# Editing a helical minibinder against YtpA

A tyrosine sat in a loop of the bacterial protein YtpA, within a site where other aromatic residues and leucines lay among many acidic side chains. A 71-residue minibinder was edited against this site. All structures and binding outcomes described here were computed, and none was measured in an assay.

Target sequence: MSAAADNSIRAQFQPEVDEFIDDLNTFATGSYLQDEDKDLWEEPFDPAVLPDLKKRLEMFLDALDLLGDDPEGDALVKVVAPFYENLEEFNEKHANAVLEPEEKADIETLVFRAAAATGATDEALNELPELE

Starting binder: MEEVIEEFRILKEQLKEVRNEEEFEAVREEVSDFLRYVRDNGYDKDPEVKPLLHELQKARLRAVLRLKRQQ

Predicted structure:
Amino acid sequence: MSAAADNSIRAQFQPEVDEFIDDLNTFATGSYLQDEDKDLWEEPFDPAVLPDLKKRLEMFLDALDLLGDDPEGDALVKVVAPFYENLEEFNEKHANAVLEPEEKADIETLVFRAAAATGATDEALNELPELE
Amino acid sequence: MEEVIEEFRILKEQLKEVRNEEEFEAVREEVSDFLRYVRDNGYDKDPEVKPLLHELQKARLRAVLRLKRQQ
């Protein structure tokens, strides 16, 4: 059905997930730095952890697709809250070095936009938790 | 050392305000010159500098990404 494919949250937001992960890989490896500046660079985290993070983001988007159109706020929270808890556990496992405040803000923006794409009302969206 | 810490802060704020490629290149050259000074004088070995360096290079990446997205 064309409407279901057009409304796929996963397909709409996959490019943003890809870009977010690529940006983290660029940061961790220092590849954006001129050669002369790389001597002082220390990897903040092992970029090999990024496929796991990417999978978690993708699974979240898939979970939103399962909610259908215009979900209630409590249904959104039941998807978002465990996702945030899993991200917090992931980050703690890696010394809180992968997701810094900027990355957490970027994720919250992605989550809000993806949740809005379900057709949920502003009232439902206002129930979303924050990423700690 | 206080002057070094302040220069890290200044350059980080300048990177946050970059609006175009010309401004970025000017700040990038200042950053590179400053980091050479940091290396040449051994400031890079001070534990106070490592988090400042991290934050500066993070601001640098965010500036690069911000300009790319304006395309």
């Amino acid at each position: 059905m064309s409407a279901a494919a057009d409304n796929s949250i996963r397909a709409q937001f996959q490019p943003e997930v890809d870009e977010f992960i690529d940006d983290l890989n660029t940061f961790a490896t220092g590849s954006y730095l001129q050669d002369e500046d790389k001597d002082l660079w220390e990897e903040p985290f092992d970029p090999a952890v990024l496929p796991d993070l990417k999978k978690r983001l993708e699974m979240f988007l898939d979970a939103l697709d399962l909610l259908g159109d215009d979900p209630e706020g409590d249904a959104l929270v039941k998807v978002v809250a465990p996702f945030y808890e899993n991200l917090e556990e992931f980050n703690e496992k890696h010394a809180n070095a992968v997701l810094e405040p900027e990355e957490k803000a970027d994720i919250e923006t992605l989550v809000f936009r993806a949740a809005a794409a379900t057709g949920a009302t502003d009232e439902a969206l206002n129930e979303l938790p924050e990423l700690e | 050392m206080e002057e070094v810490i302040e220069e890290f802060r200044i350059l980080k704020e300048q990177l946050k305000e970059v609006r175009n490629e010309e401004e970025f290149e000017a700040v990038r050259e200042e950053v590179s010159d400053f980091l050479r000074y940091v290396r040449d004088n051994g400031y890079d070995k001070d534990p106070e500098v490592k988090p400042l360096l991290h934050e500066l290079q993070k601001a640098r990446l965010r500036a690069v990404l911000r300009l790319k997205r304006q395309q």

Binder helix 2 ran along target Q34 to L40. Helix 3 crossed the target's loop tyrosine, Y32, and nearby F27, and reached its acidic D23 and E100 to D106. Each round edited the template, the best design so far, which was initially the starting binder.

## Round 1

D44P/Q57A weakened predicted binding. The binder's loop residue 44 still rested against target L40 as a proline. On helix 3, however, Q57 had made a backbone hydrogen bond with target Y32 and lain against L33 and W41, whereas alanine only grazed F27 and Y32. Lost contact there was the likelier cause.

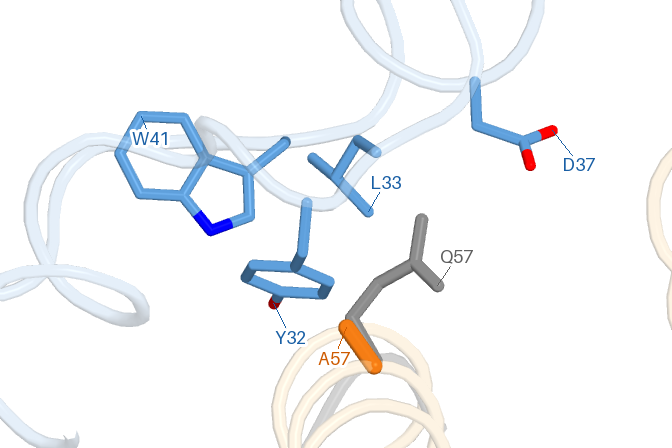
Q57A, with the old side chain in gray, the new one in orange and target Y32, L33, D37 and W41 in blue. In every panel, a dashed line is a polar contact in that particular model; the text goes by what most predictions agree on, which may be fewer bonds.

## Round 2

Predicted binding was weaker with L35K/H54R. On helix 2, lysine kept leucine's contact with target L40 but lost D37. On helix 3, arginine stayed against target F27, reached P44 and replaced histidine's hydrogen bond to E100 with a salt bridge. Extra positive charge was evidently not enough, even on this acidic surface.

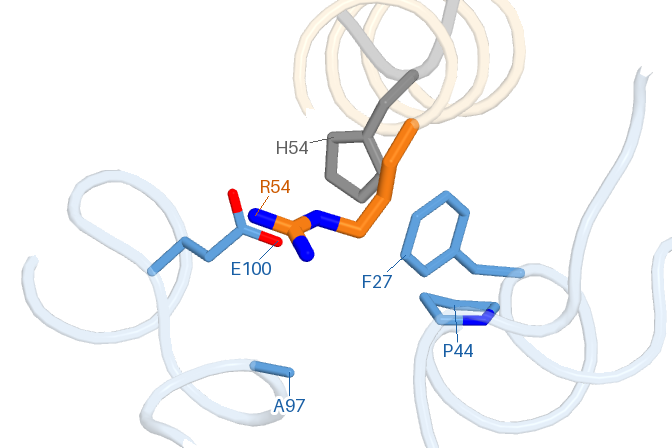
H54R beside target F27, P44 and E100.

## Round 3

K58R/R60V left predicted binding about the same, and the template stayed. Arginine 58 kept salt bridges to target E100 and E103 but not E102, while valine 60 retained Y32 and gave up L33 and the bridge to D37. New contacts elsewhere, including a hydrogen bond from binder E25 to target Q34, may have compensated.

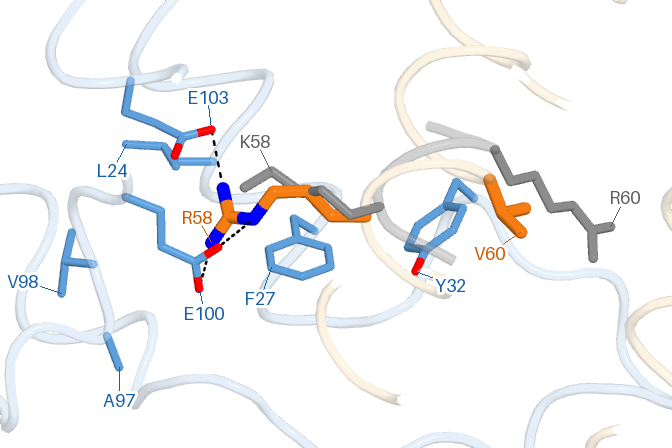
K58R/R60V with target F27, Y32, E100 and E103.

## Round 4

H54I/L65H gave weaker predicted binding, and the complex could not be modelled reliably. Isoleucine could not supply histidine's hydrogen bond to target E100, and a more polar ring replaced the leucine beside target D23. Either change might have mattered.

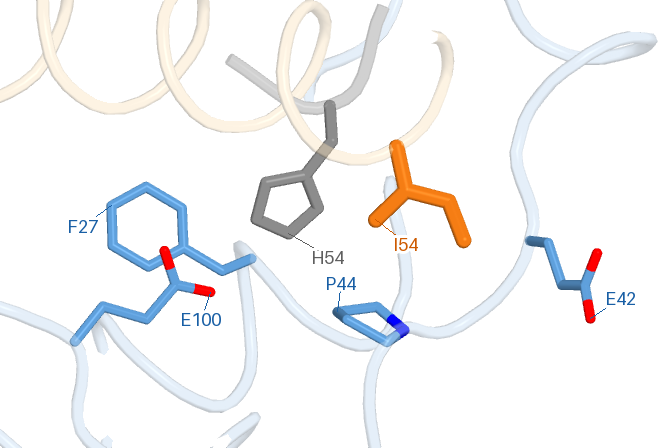
H54I near target F27, E42, P44 and E100.

## Round 5

With K58L/L65R, predicted binding weakened. Binder K58 had lain against target F27 and paired with E100, E102 and E103, but leucine made no lasting contact. Farther along helix 3, arginine 65 only brushed target D23, apparently too little to replace the lost charge pairing.

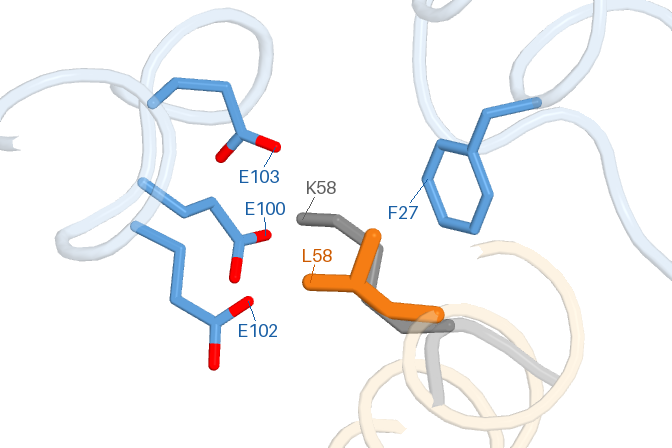
K58L with target F27, E100, E102 and E103.

## Round 6

H54R/L65R was predicted to bind more weakly. No dependable arrangement emerged, so the fate of the old contacts with target F27, E100 and D23 was unknown. Both arginines had appeared in weaker designs before, though neither was tested alone.

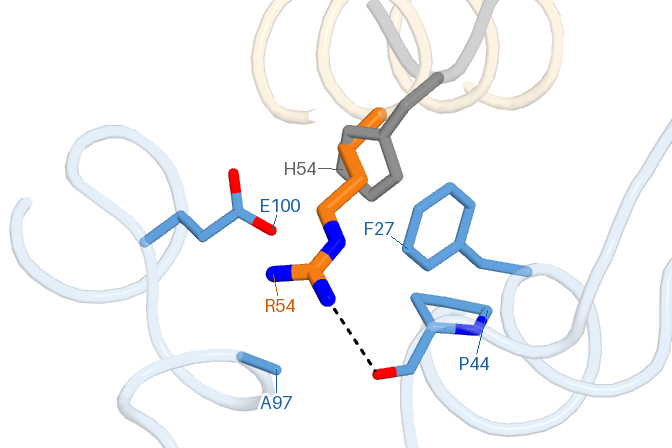
H54R alongside target F27, P44, A97 and E100.

## Round 7

R39L/K58F made predicted binding weaker and left the binder's placement uncertain. The edits removed an arginine that hydrogen-bonded to the backbone of target E36 and the lysine facing the target's glutamate cluster. Hydrophobic replacements presumably could not fill those polar roles.

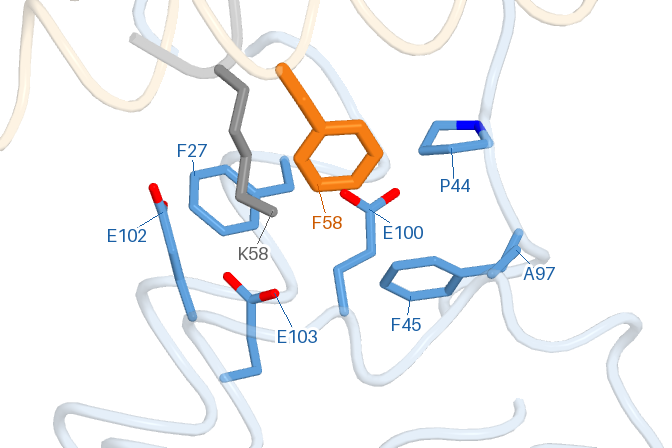
K58F among target F27, E100, E102 and E103.

## Round 8

Weaker predicted binding followed R28Q/L35R, both on helix 2. In the template, R28 had touched target Q34, and L35 had rested on target D37 and L40. The edited complex was too uncertain for its contacts to explain the result.

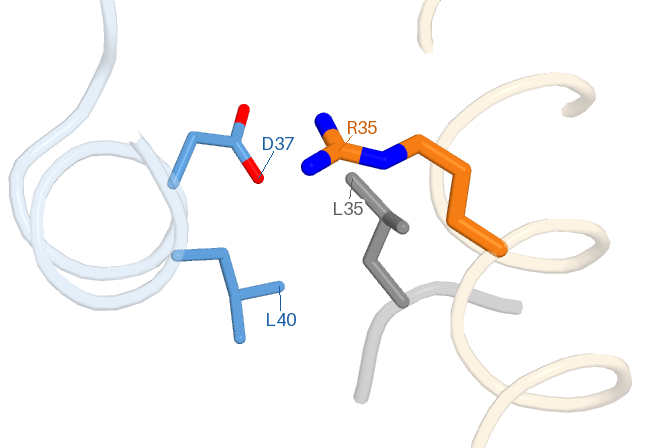
L35R beside target D37 and L40.

## Round 9

R36M/Q57K weakened predicted binding, with no trustworthy model of the complex. Methionine could not keep arginine's salt bridge to target E36. Lysine put a positive charge where glutamine had met target Y32, L33 and W41, possibly a poor match for that patch.

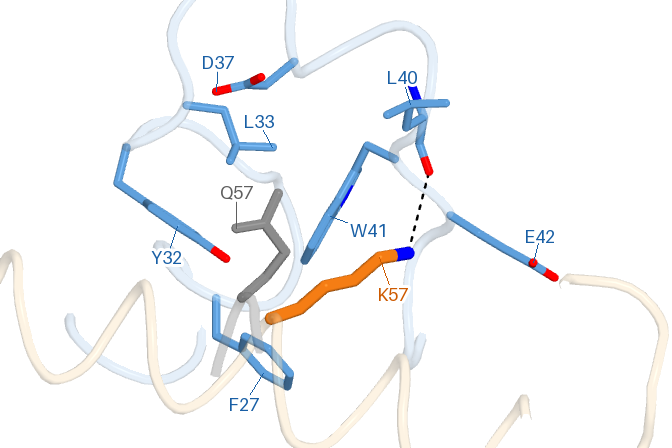
Q57K with target Y32, L33, L40 and W41.

## Round 10

F34L/L35Q/Q57E made predicted binding far stronger, and this design became the template. Binder residue 34 had no persistent target contact before or after. Glutamine 35 kept target L40 but lost D37, while glutamate 57 hydrogen-bonded to target Y32 and lay against it, leaving L33 and W41.

Elsewhere, binder E25 gained a hydrogen bond to target Q34, and binder R36 reached target L40 and the E36 backbone, as binder D44 and L53 lost contact with L40. Helix 2 may have settled differently, but the gain could not be assigned to any one edit.

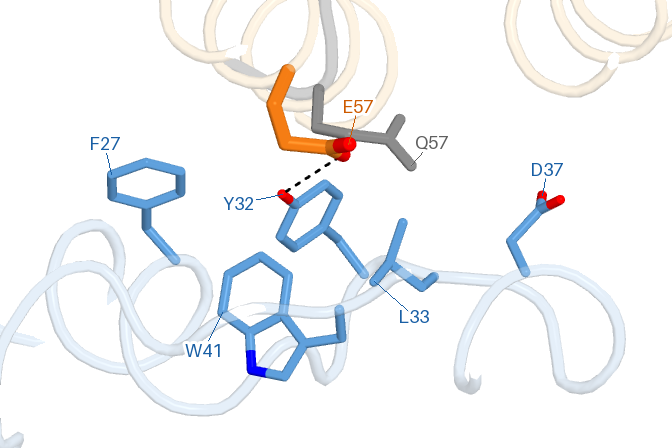
Q57E with target F27, Y32, L33 and W41.

## Round 11

Predicted binding was far weaker with R39I/H54W/E57I, and the binder found no reliable position. In the template, these residues had supplied a salt bridge to target D39 and hydrogen bonds to target E100 and Y32. Replacing them all with bulky hydrophobic groups probably stripped away too much polar anchoring.

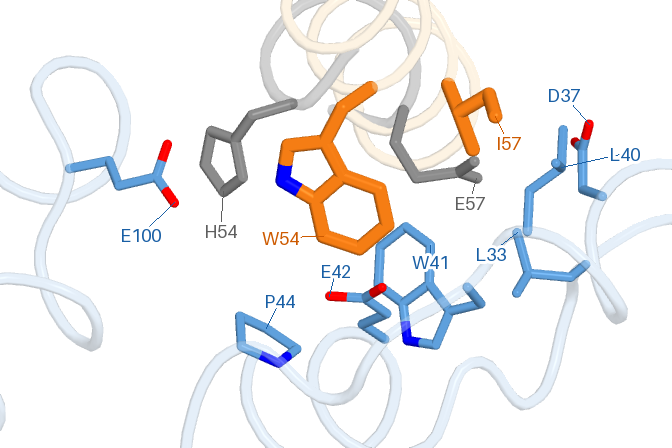
H54W/E57I near target L33, L40, W41 and E100.

## Round 12

E55G/E57V/R60P greatly weakened predicted binding, leaving no credible bound structure. Glycine removed a negative charge near target E100, but the other edits removed the side chains bonding to target Y32 and D37. Glycine and proline both tend to destabilize helices, so helix 3 itself may have suffered.

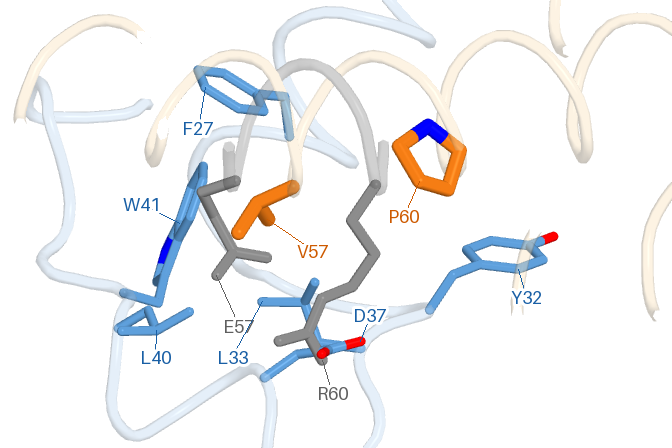
E57V/R60P with target Y32, L33, D37 and W41.

## Round 13

R39K/L61F strengthened predicted binding and was carried into the template. Binder L61 had touched target F27 and Y32; phenylalanine kept both and extended to D23 and T26. Lysine 39 stayed on target L40 but lacked arginine's salt bridge to D39. A broader ring against the target's aromatic residues was the plausible source of the gain, although the edits were not separated.

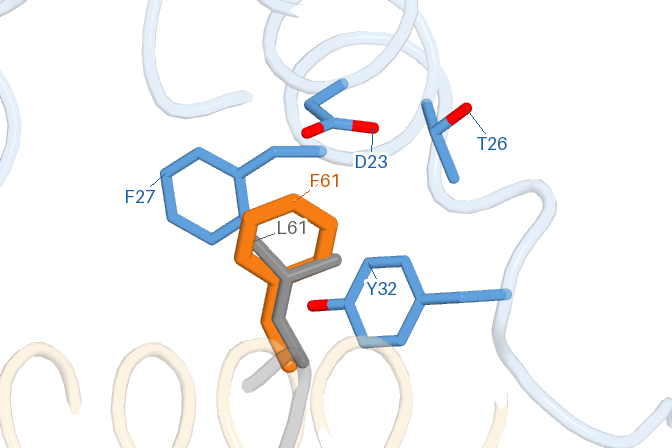
L61F with target D23, T26, F27 and Y32.

## Round 14

E25D/K58D/V64S was predicted to bind far more weakly. Aspartate 58 remained against target F27 but lost the salt bridges to E100 and E103, and its charge near E103 was probably repulsive. The shorter aspartate 25 lost the hydrogen bond to target Q34, and serine 64 only skimmed target Y32, where valine had made firmer contact.

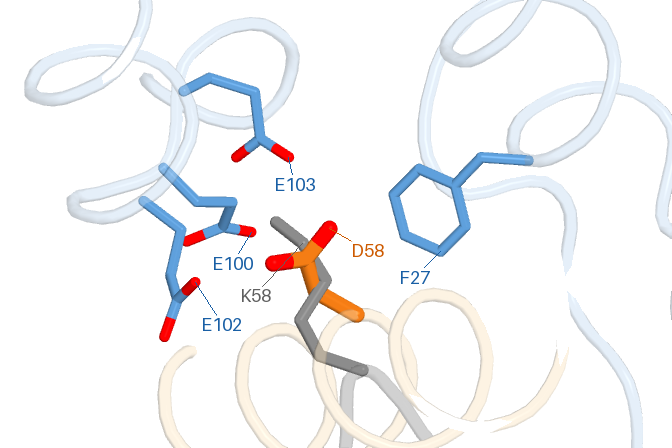
K58D facing target F27, E100, E102 and E103.

## Round 15

With E57D/F61L/R69F, predicted binding became far weaker. Aspartate 57 touched target F27 instead of hydrogen-bonding to Y32, suggesting that negative charge could not stand in for reach. Leucine 61 lost target D23. Phenylalanine 69 found no stable partner, whereas arginine had formed salt bridges with target E19 and D23.

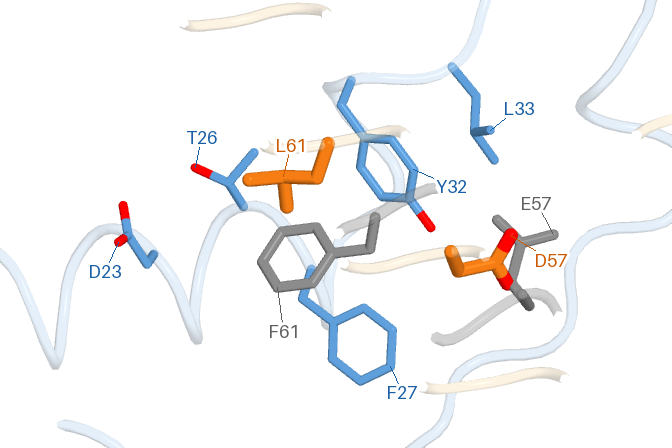
E57D/F61L with target D23, T26, F27 and Y32.

## Round 16

S32L/E57F gave stronger predicted binding and became the template. Leucine 32 exchanged serine's hydrogen bond to target D37 for packing against it. Phenylalanine 57 made a backbone hydrogen bond with target Y32 and nestled against L33, L40 and W41, while binder K39 gained a salt bridge to target D39. The ring may have covered this hydrophobic patch better than glutamate, though its share of the gain was not isolated.

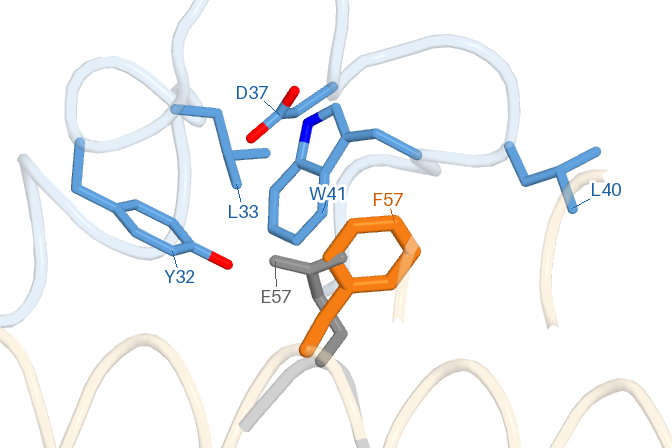
E57F with target Y32, L33, L40 and W41.

## What the target wanted

The best design came from round 16. It carried S32L/F34L/L35Q/R39K/Q57F/L61F, its interface was modelled with confidence, and its predicted binding was far stronger than that of the starting binder.

Final binder: MEEVIEEFRILKEQLKEVRNEEEFEAVREEVLDLQRYVKDNGYDKDPEVKPLLHELFKARFRAVLRLKRQQ

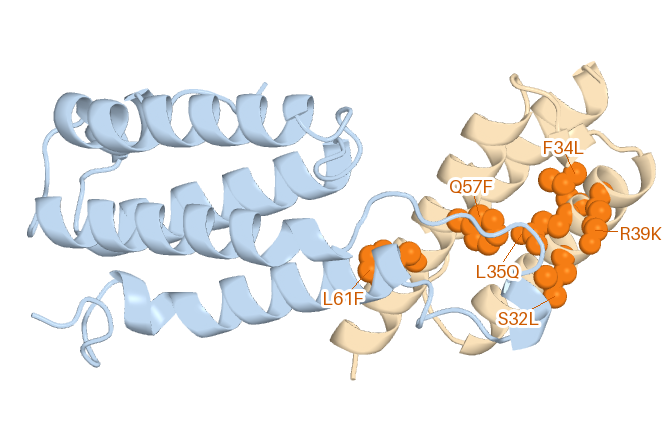
The final complex, with the target in pale blue, the binder in pale orange and side chains that differ from the start as orange spheres.

The predictions favored an aromatic center on binder helix 3, with F57 against target L33, L40 and W41, and F61 across target D23, T26, F27 and Y32. Glutamate at 57, hydrogen-bonded to target Y32, also featured in a large gain.

Around that center, the favored designs kept basic residues opposite the target's acids. In the final model, binder K58 and R62 faced the E100 to D106 cluster, K68 and R69 faced D23, and K50 faced E42. Binder H54 hydrogen-bonded to target E100. Binder R60 paired with target D37 but appeared replaceable by valine alongside K58R. On helix 2, R28, L32, Q35 and K39 followed the target from Q34 to L40.

The predictions disfavored designs with hydrophobic or acidic residues at binder position 58, replacements of H54 or L65, positive charge at 35, or glycine and proline in helix 3. Short, beta-branched or positive side chains at 57 also fared poorly. Because every round combined edits, these preferences for individual positions remained inferences.